Side-chain edits to a minibinder against a DUF448 domain protein

The starting design is a helical minibinder of 68 residues, lying against an arginine-rich face of a DUF448 domain-containing protein from Corynebacterium heidelbergense. The structures and outcomes described here are predictions from a structural model, plausible but untested by experiment.

Target sequence: MSTPAKACPQRTCVALRQVLPPAELLRCVVQVGSDGARTIVPDPQRKLPGRGAWLTPTMEAYALAEKRRALPRALRVPVGTSTDAVGQYIAALQRPGESPPS

Starting design: GRRLREYEAEIERLHALSDDEFDAAMERRFRRMVRKTGSEAAARRYKLAMTTAFDIGDDEAILRLLAQ

Modelled complex:
């Protein structure tokens, strides 16, 4: 059992506009492809450089972020920038597939 | 005029920072606010408001906070 996070900077979920510990949030960043195309991708290991945007990793929060175009706005990229990879990552996290106890 | 340009440039600079650099910038602003107001609680609220405004991309809120 880990100790509670101390002095961790707080972040704000872009969808819920709620201040949460970063451990409860998915960091999302802009990637630029070799052709210059921009996409927004999940960075769950927090290894990608630059500025991140922070999203509660639930399908509810993702849907709200998509409705408001919150990730492109927070990351200052065009509103049409793809966020599909973020949604796919969150869907995989929330798949009900845990084993029954035995 | 010139102050608006300075605020807009600062907003662009802060948006370009890495997460760690941004945190350091906000800590410096927190410490300055503690010295100015004598209140850690007020400085903490200011720091959270700045962080929230940047995290959600609310440039109007950022401008108001910088202009205080």
């Amino acid at each position: 059992m880990s100790t509670p996070a101390k002095a961790c900077p707080q972040r704000t979920c872009v969808a819920l506009r709620q201040v949460l510990p970063p451990a409860e949030l998915l960091r999302c960043v802009v990637q630029v492809g070799s052709d210059g195309a921009r996409t927004i991708v999940p960075d769950p290991q927090r290894k990608l450089p630059g500025r991140g945007a922070w999203l509660t990793p639930t399908m509810e929060a993702y849907a709200l972020a998509e409705k408001r175009r919150a990730l492109p706005r927070a990351l200052r990229v065009p509103v049409g920038t793809s966020t599909d990879a973020v949604g796919q990552y969150i869907a995989a996290l929330q798949r009900p597939g845990e084993s029954p106890p035995s | 005029g010139r102050r608006l340009r300075e605020y807009e440039a600062e907003i662009e600079r802060l948006h370009a920072l890495s997460d760690d650099e941004f945190d350091a910038a906000m800590e410096r602003r927190f410490r300055r606010m503690v010295r100015k107001t004598g209140s850690e609680a007020a400085a903490r609220r200011y720091k959270l408001a700045m962080t929230t405004a940047f995290d959600i991309g609310d440039d109007e809120a950022i401008l108001r906070l910088l202009a205080q």

On the binder's first helix, His15 packs against and hydrogen-bonds to the target's Arg51 and Arg76. On the second, Asp19 forms a salt bridge with target Arg27 and a hydrogen bond to the Gly52 backbone, while Asp23 pairs with target Arg11 and rests on Pro9. The third helix sets Thr52, Asp55 and Ile56 around target Thr12, with Leu48 against Gln10 and Val19 and the Phe54 backbone bonded to Arg51. From the fourth, Asp59 pairs with target Arg76. Each trial edits the current lead, initially this design, and is judged against it.

The first trial changes threonine 52 to serine. Binding-wise, the variant is predicted to be improved. Serine keeps the hydrogen bond to target Thr12 but, lacking threonine's methyl group, gives up the packing against it, and the binder's Asp23 comes off target Pro9. Lost contacts hardly explain a gain, though a smaller hydroxyl side chain may settle more easily here. Ser52 is carried forward.

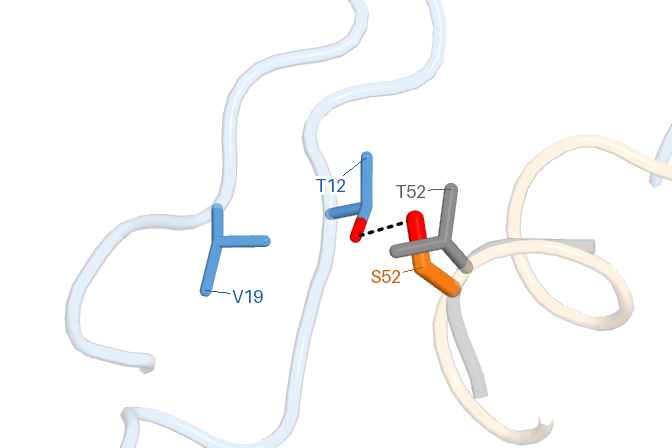
Threonine 52 to serine, with the old side chain gray, the new one orange, and target Thr12 and Val19 blue. Only one of the repeated predictions is pictured each time, with dashes for its possible hydrogen bonds; the text goes by what most predictions agree on, which may be fewer bonds.

The next trial combines aspartate 19 to glutamate with aspartate 58 to glutamate. When introduced into this binder, the pair is predicted to impair binding. Glu19 keeps the links to target Arg27 and Gly52 and reaches Arg11 too, but loses aspartate's packing on Arg51 and its backbone hydrogen bond with Gly50. Neighbouring Ser18 also leaves Gly50. Binder Glu58 gains a salt bridge to target Arg17, and binder Glu12 one to Arg76. I suspect the looser hold on the target's Gly50 loop outweighs these new charge pairs, but the edits cannot be separated. Neither is kept.

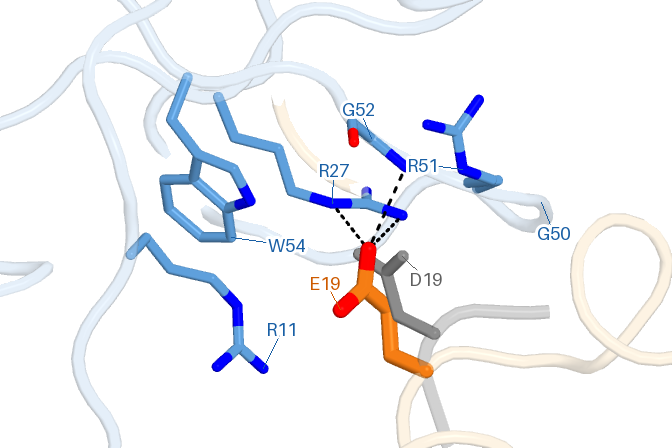
Aspartate 19 to glutamate, with target Arg11, Arg27, Gly50, Arg51, Gly52 and Trp54.

Then comes aspartate 19 to phenylalanine. In silico, this should lower affinity sharply. The ring packs on target Pro22 and Trp54, but the salt bridge to Arg27 and all the contacts with Gly50, Arg51 and Gly52 disappear, including that of binder Ser18. Hydrophobic packing seems a poor substitute for a carboxylate between an arginine and an exposed backbone. Asp19 stays.

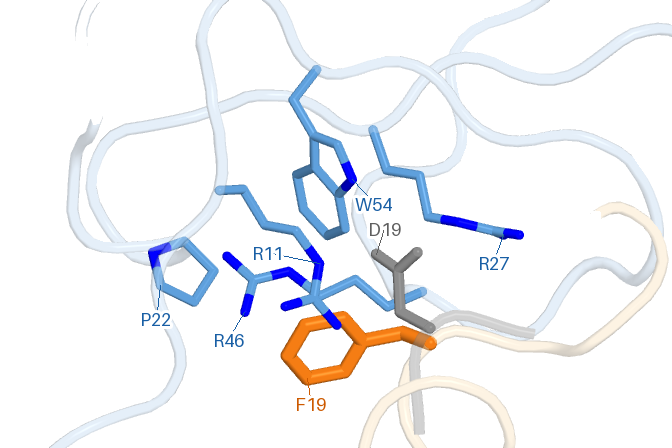
Aspartate 19 to phenylalanine, the old binder overlaid on the new pose, with target Pro22, Arg27 and Trp54.

The following trial takes aspartate 58 to serine. For the binder in complex with the target, this is computed to be roughly affinity-neutral. Neither residue makes a lasting target contact from this loop position, which probably explains why the charge is dispensable even near so basic a surface. The current lead stands.

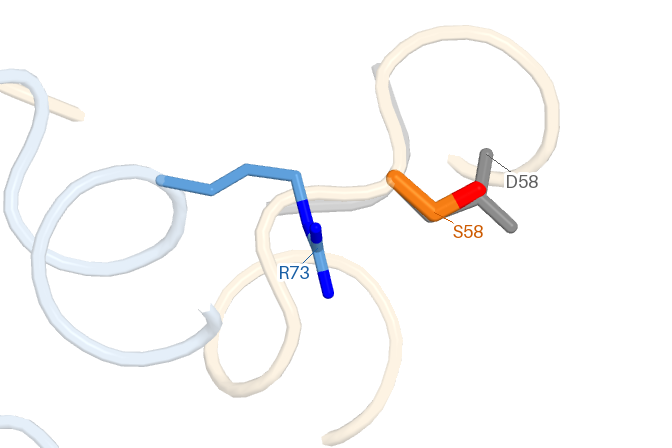
Aspartate 58 to serine, with target Arg73.

Aspartate 19 to alanine is tried together with aspartate 23 to glutamate. Binding-wise, the variant is predicted to be severely impaired. Ala19 loses all of aspartate's contacts and lies against target Arg46, while Glu23 gives up the Arg11 salt bridge and only grazes Pro9. The binder shifts on the target, with its Ser18 leaving Gly50 and its Thr51 and Asp55 picking up Arg11. The second helix appears to have lost its moorings, although this trial cannot divide the blame. Both edits are dropped.

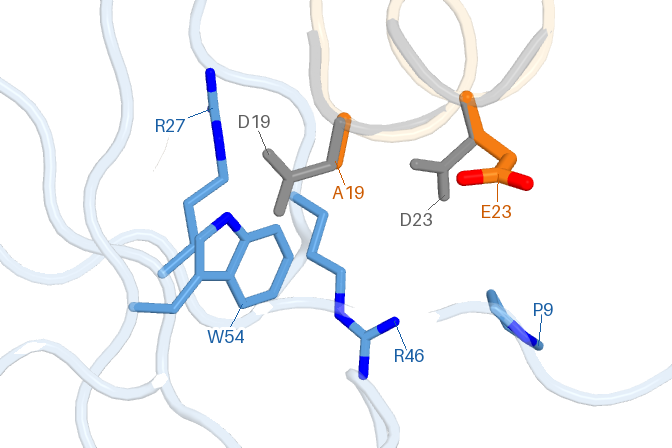
Aspartate 19 to alanine and aspartate 23 to glutamate, the old binder overlaid on the new pose, with target Pro9, Arg27, Arg46 and Trp54.

Next is phenylalanine 22 to lysine. Introduced into this binder, it is expected to have little effect on binding. Phe22 has no persistent target contact here, whereas lysine puts a positive charge close to target Arg11. Meanwhile binder Asp23 regains target Pro9, Ser52 packs on Thr12, and Asp55 adds a hydrogen bond to Thr12. These gains may offset the repulsion. The edit is not adopted.

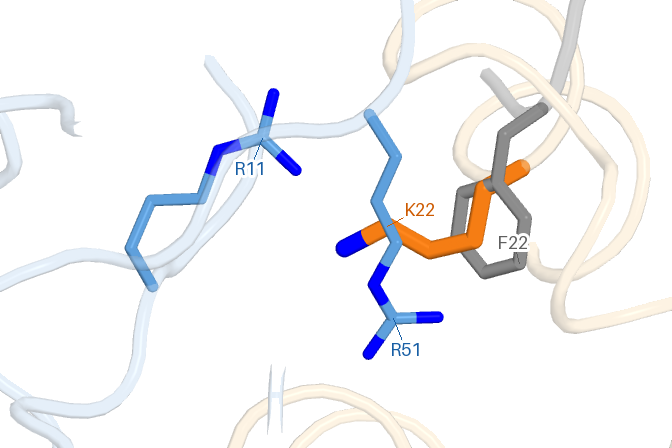
Phenylalanine 22 to lysine, with target Arg11 and Arg51.

Another trial pairs leucine 48 to tryptophan with glycine 57 to glutamate. In silico, affinity should fall steeply. Leu48 packs on target Val19, a contact the bulkier tryptophan trades for a brush with Gln10. Gly57 only skims target Arg73 and Ala74, while glutamate packs on Arg73 and Arg76 and forms a salt bridge with the latter. The ring may fit badly, or the binder's loop may need glycine's backbone freedom. Either could be responsible, and both edits are discarded.

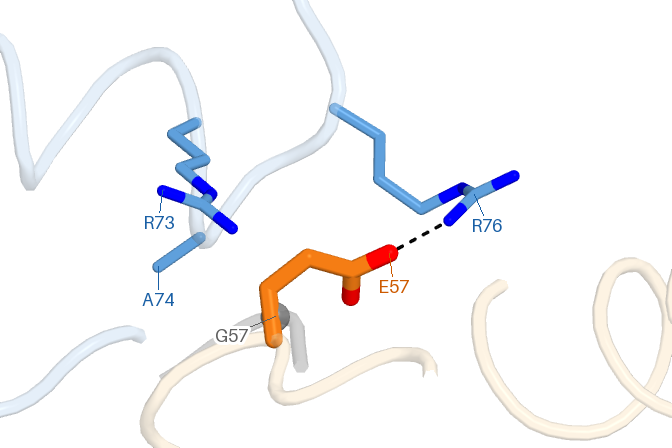
Glycine 57 to glutamate, with target Arg73, Ala74 and Arg76.

Now aspartate 19 goes to tyrosine. For the complex, this is predicted to be a strongly affinity-reducing change. Tyrosine packs against target Arg11, Arg27, Arg46 and Trp54, but reproduces neither the salt bridge nor the hydrogen bonds of aspartate. Binder Ser18 loses target Gly50, and Leu48 loses Val19. As with phenylalanine, broad contact apparently cannot replace well-placed polar bonds, so the current lead keeps Asp19.

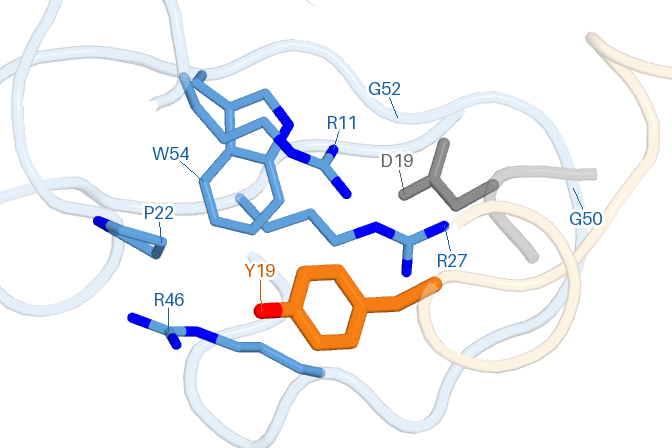
Aspartate 19 to tyrosine, with target Arg11, Arg27, Arg46, Gly50, Gly52 and Trp54.

The next edit is isoleucine 56 to alanine. Binding-wise, the modelled variant is greatly impaired. Isoleucine packs on target Thr12, whereas alanine contacts Arg17 instead, and binder Leu48 lifts off target Val19. The branched hydrophobic side chain probably seats the third helix in a way a lone methyl group cannot. Ile56 is retained.

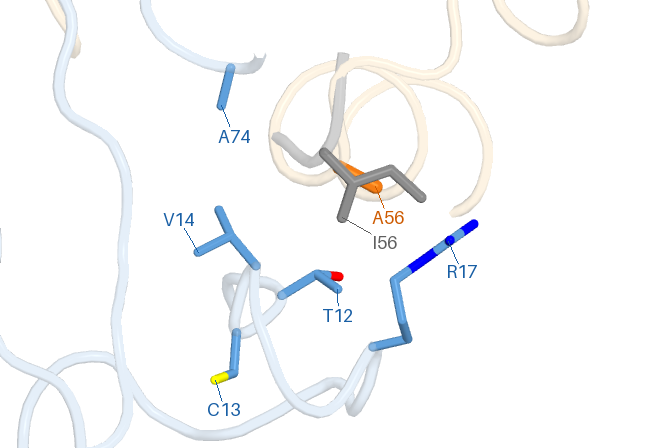
Isoleucine 56 to alanine, with target Thr12, Cys13, Val14, Arg17 and Ala74.

Aspartate 19 to alanine is then tried alone. In this binder, it is predicted to impair binding severely. Alanine scarcely reaches target Arg27, and the hold on the Gly50 loop is lost, including Ser18's share. A new salt bridge from binder Asp55 to target Arg11 does not make up for it. This edit alone could therefore account for the earlier double variant's decline. Since small and large uncharged residues both suffer, the missing carboxylate is the likely common cause. The edit is set aside.

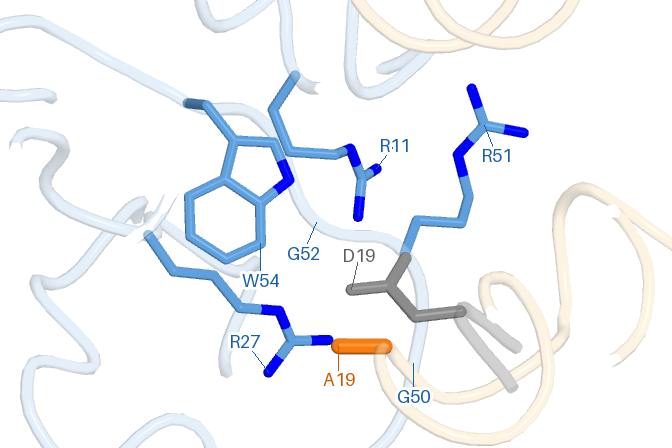
Aspartate 19 to alanine, with target Arg11, Arg27, Gly50, Arg51, Gly52 and Trp54.

The following trial changes tyrosine 46 to arginine on the binder's third helix. In silico, this should raise affinity for the target. Neither side chain makes a stable contact with the target. Binder Asp23 returns to target Pro9, but it also does so in the neutral Lys22 variant, so the contacts leave this gain unexplained. Arg46 joins Ser52 in the current lead.

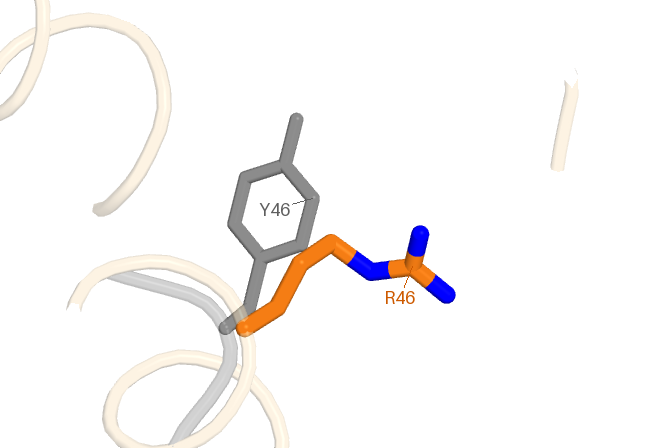
Tyrosine 46 to arginine, with no target residue near enough to be drawn.

Next, aspartate 55 goes to proline. For the bound complex, the computed change is strongly affinity-reducing. Proline still packs on target Thr12 but cannot make aspartate's hydrogen bond to that residue's backbone. Binder Ile56 loses Thr12 as well, although Asp19 gains packing on target Arg11. Proline also lacks the amide hydrogen a helix normally uses, so local distortion may compound the lost bond. Asp55 stays.

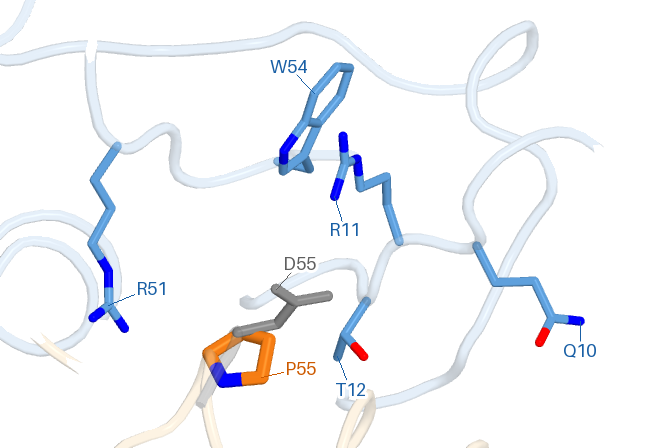
Aspartate 55 to proline, with target Gln10, Arg11, Thr12, Arg51 and Trp54.

Aspartate 23 to glutamate is now combined with serine 52 to asparagine. Binding-wise, the prediction is an impaired variant. Glu23 again misses target Arg11, which pairs with binder Asp55, and only brushes Pro9. Asn52 keeps the hydrogen bond to target Thr12 and adds packing, but binder Leu48 leaves Val19 and Leu14 loses its backbone bond to Arg51. The broken salt bridge is a plausible cause, as is extra bulk at position 52, where serine also outdoes threonine. Neither edit is isolated, and neither is kept.

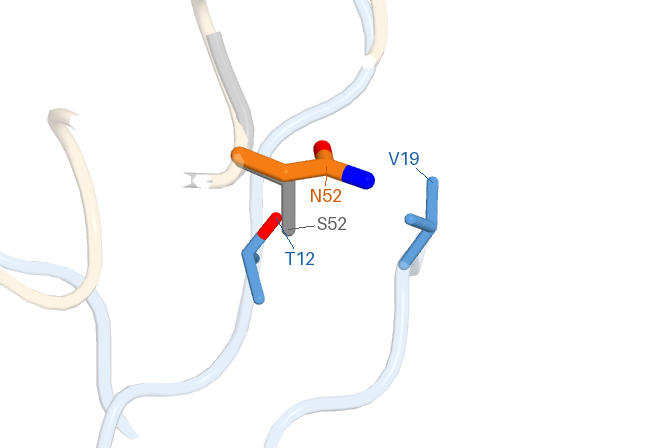
Serine 52 to asparagine, with target Thr12 and Val19.

Then comes histidine 15 to glutamine. When introduced into this binder, it is expected to weaken binding. Glutamine still packs on target Arg76, but exchanges histidine's hydrogen bonds with Arg51 and Arg76 for one to the Ala74 backbone. Binder Leu14, Ser18 and Asp19 each lose a contact with target Gly50 or Arg51. A flexible amide may hold this stretch in place less well than a flat ring. The current lead is unchanged.

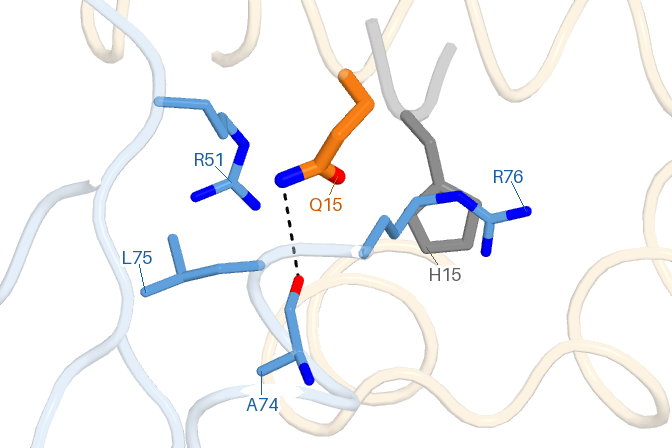
Histidine 15 to glutamine, with target Arg51, Ala74, Leu75 and Arg76.

Another trial makes both glutamate 12 to arginine and leucine 17 to arginine. In silico, the pair should lower affinity. Binder Glu12 forms a salt bridge with target Arg76, and its replacement finds no regular partner. At binder position 17, leucine just reaches target Arg51, and arginine stays similarly marginal beside Gly50 and Arg51. The contacts of Leu14, Ser18 and Asp19 lost in the previous trial go here too. Added positive charge facing arginines is a reasonable explanation, though the edits' shares are unknown. Both are dropped.

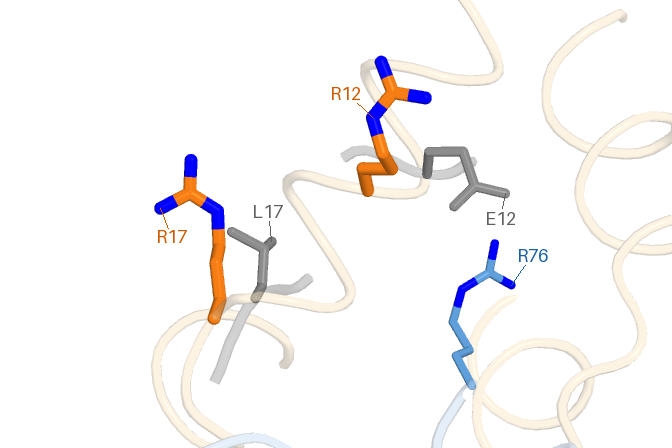
Leucine 17 to arginine and glutamate 12 to arginine, with target Arg76.

The next trial pairs isoleucine 11 to methionine with histidine 15 to tyrosine. For the binder in complex with the target, this is predicted to be affinity-enhancing. Position 11 makes no sustained target contact with either side chain. Tyr15 gives up histidine's hydrogen bonds but packs on both target Arg51 and Arg76. Binder Phe54 gains a backbone hydrogen bond to Arg51, while Leu14 and Phe22 lose their contacts with it. Aromatic rings pack well against arginine, which makes tyrosine the tempting explanation, but an indirect effect of methionine cannot be excluded. Both edits are kept.

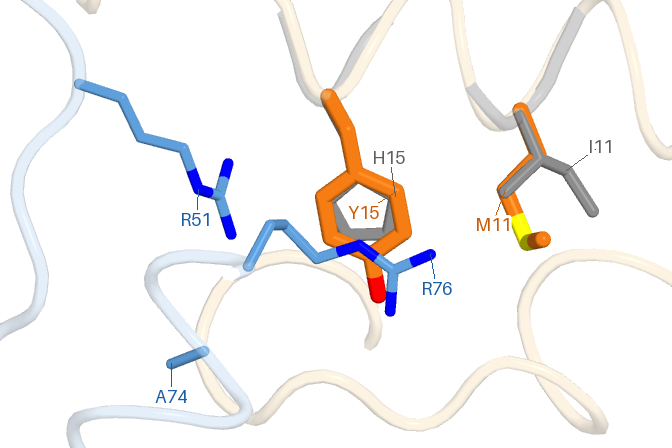
Histidine 15 to tyrosine and isoleucine 11 to methionine, with target Arg51, Ala74 and Arg76.

That variant is the best design overall, carrying Met11, Tyr15, Arg46 and Ser52. It is predicted to bind far better than the starting design, and its interface is modelled with confidence.

Final design: GRRLREYEAEMERLYALSDDEFDAAMERRFRRMVRKTGSEAAARRRKLAMTSAFDIGDDEAILRLLAQ

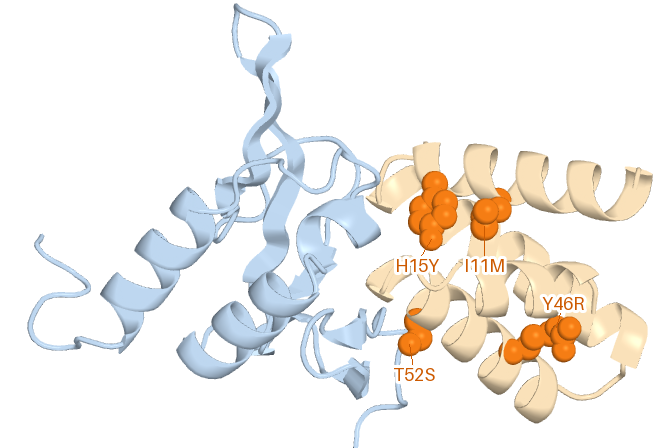
The final complex, with the target pale blue, the binder pale orange, and side chains that differ from the start as orange spheres.

Against this target, the predictions favor a binder that meets the arginines with well-placed carboxylates. The clearest preference is for Asp19, which pairs with target Arg27 and, with Ser18, holds the Gly50 to Gly52 loop. Binder Asp23 serves target Arg11, and Glu12 and Asp59 serve Arg76, though none of these is tested alone. At position 15, an aromatic ring lying against target Arg51 and Arg76 appears to suit the site. Around target Thr12, the predictions favor a small hydroxyl at binder position 52, aspartate at 55 to bond to the backbone, and a substantial hydrophobic side chain at 56, with Leu48 nearby on target Val19. Arginine at binder position 46 is favored for reasons the interface does not reveal.

The changes to avoid are uncharged residues at 19, glutamine at 15, proline at 55 and alanine at 56. On the weaker evidence of paired edits, the predictions also disfavor lengthening Asp19 or Asp23 to glutamate, arginines at 12 and 17, asparagine at 52, and tryptophan at 48 with glutamate at 57. Positions 22 and 58 tolerate lysine and serine respectively. New salt bridges turn up in several variants predicted to bind worse, so they seem to count for little when the hold on the target's Gly50 loop or its Thr12 and Val19 patch is lost.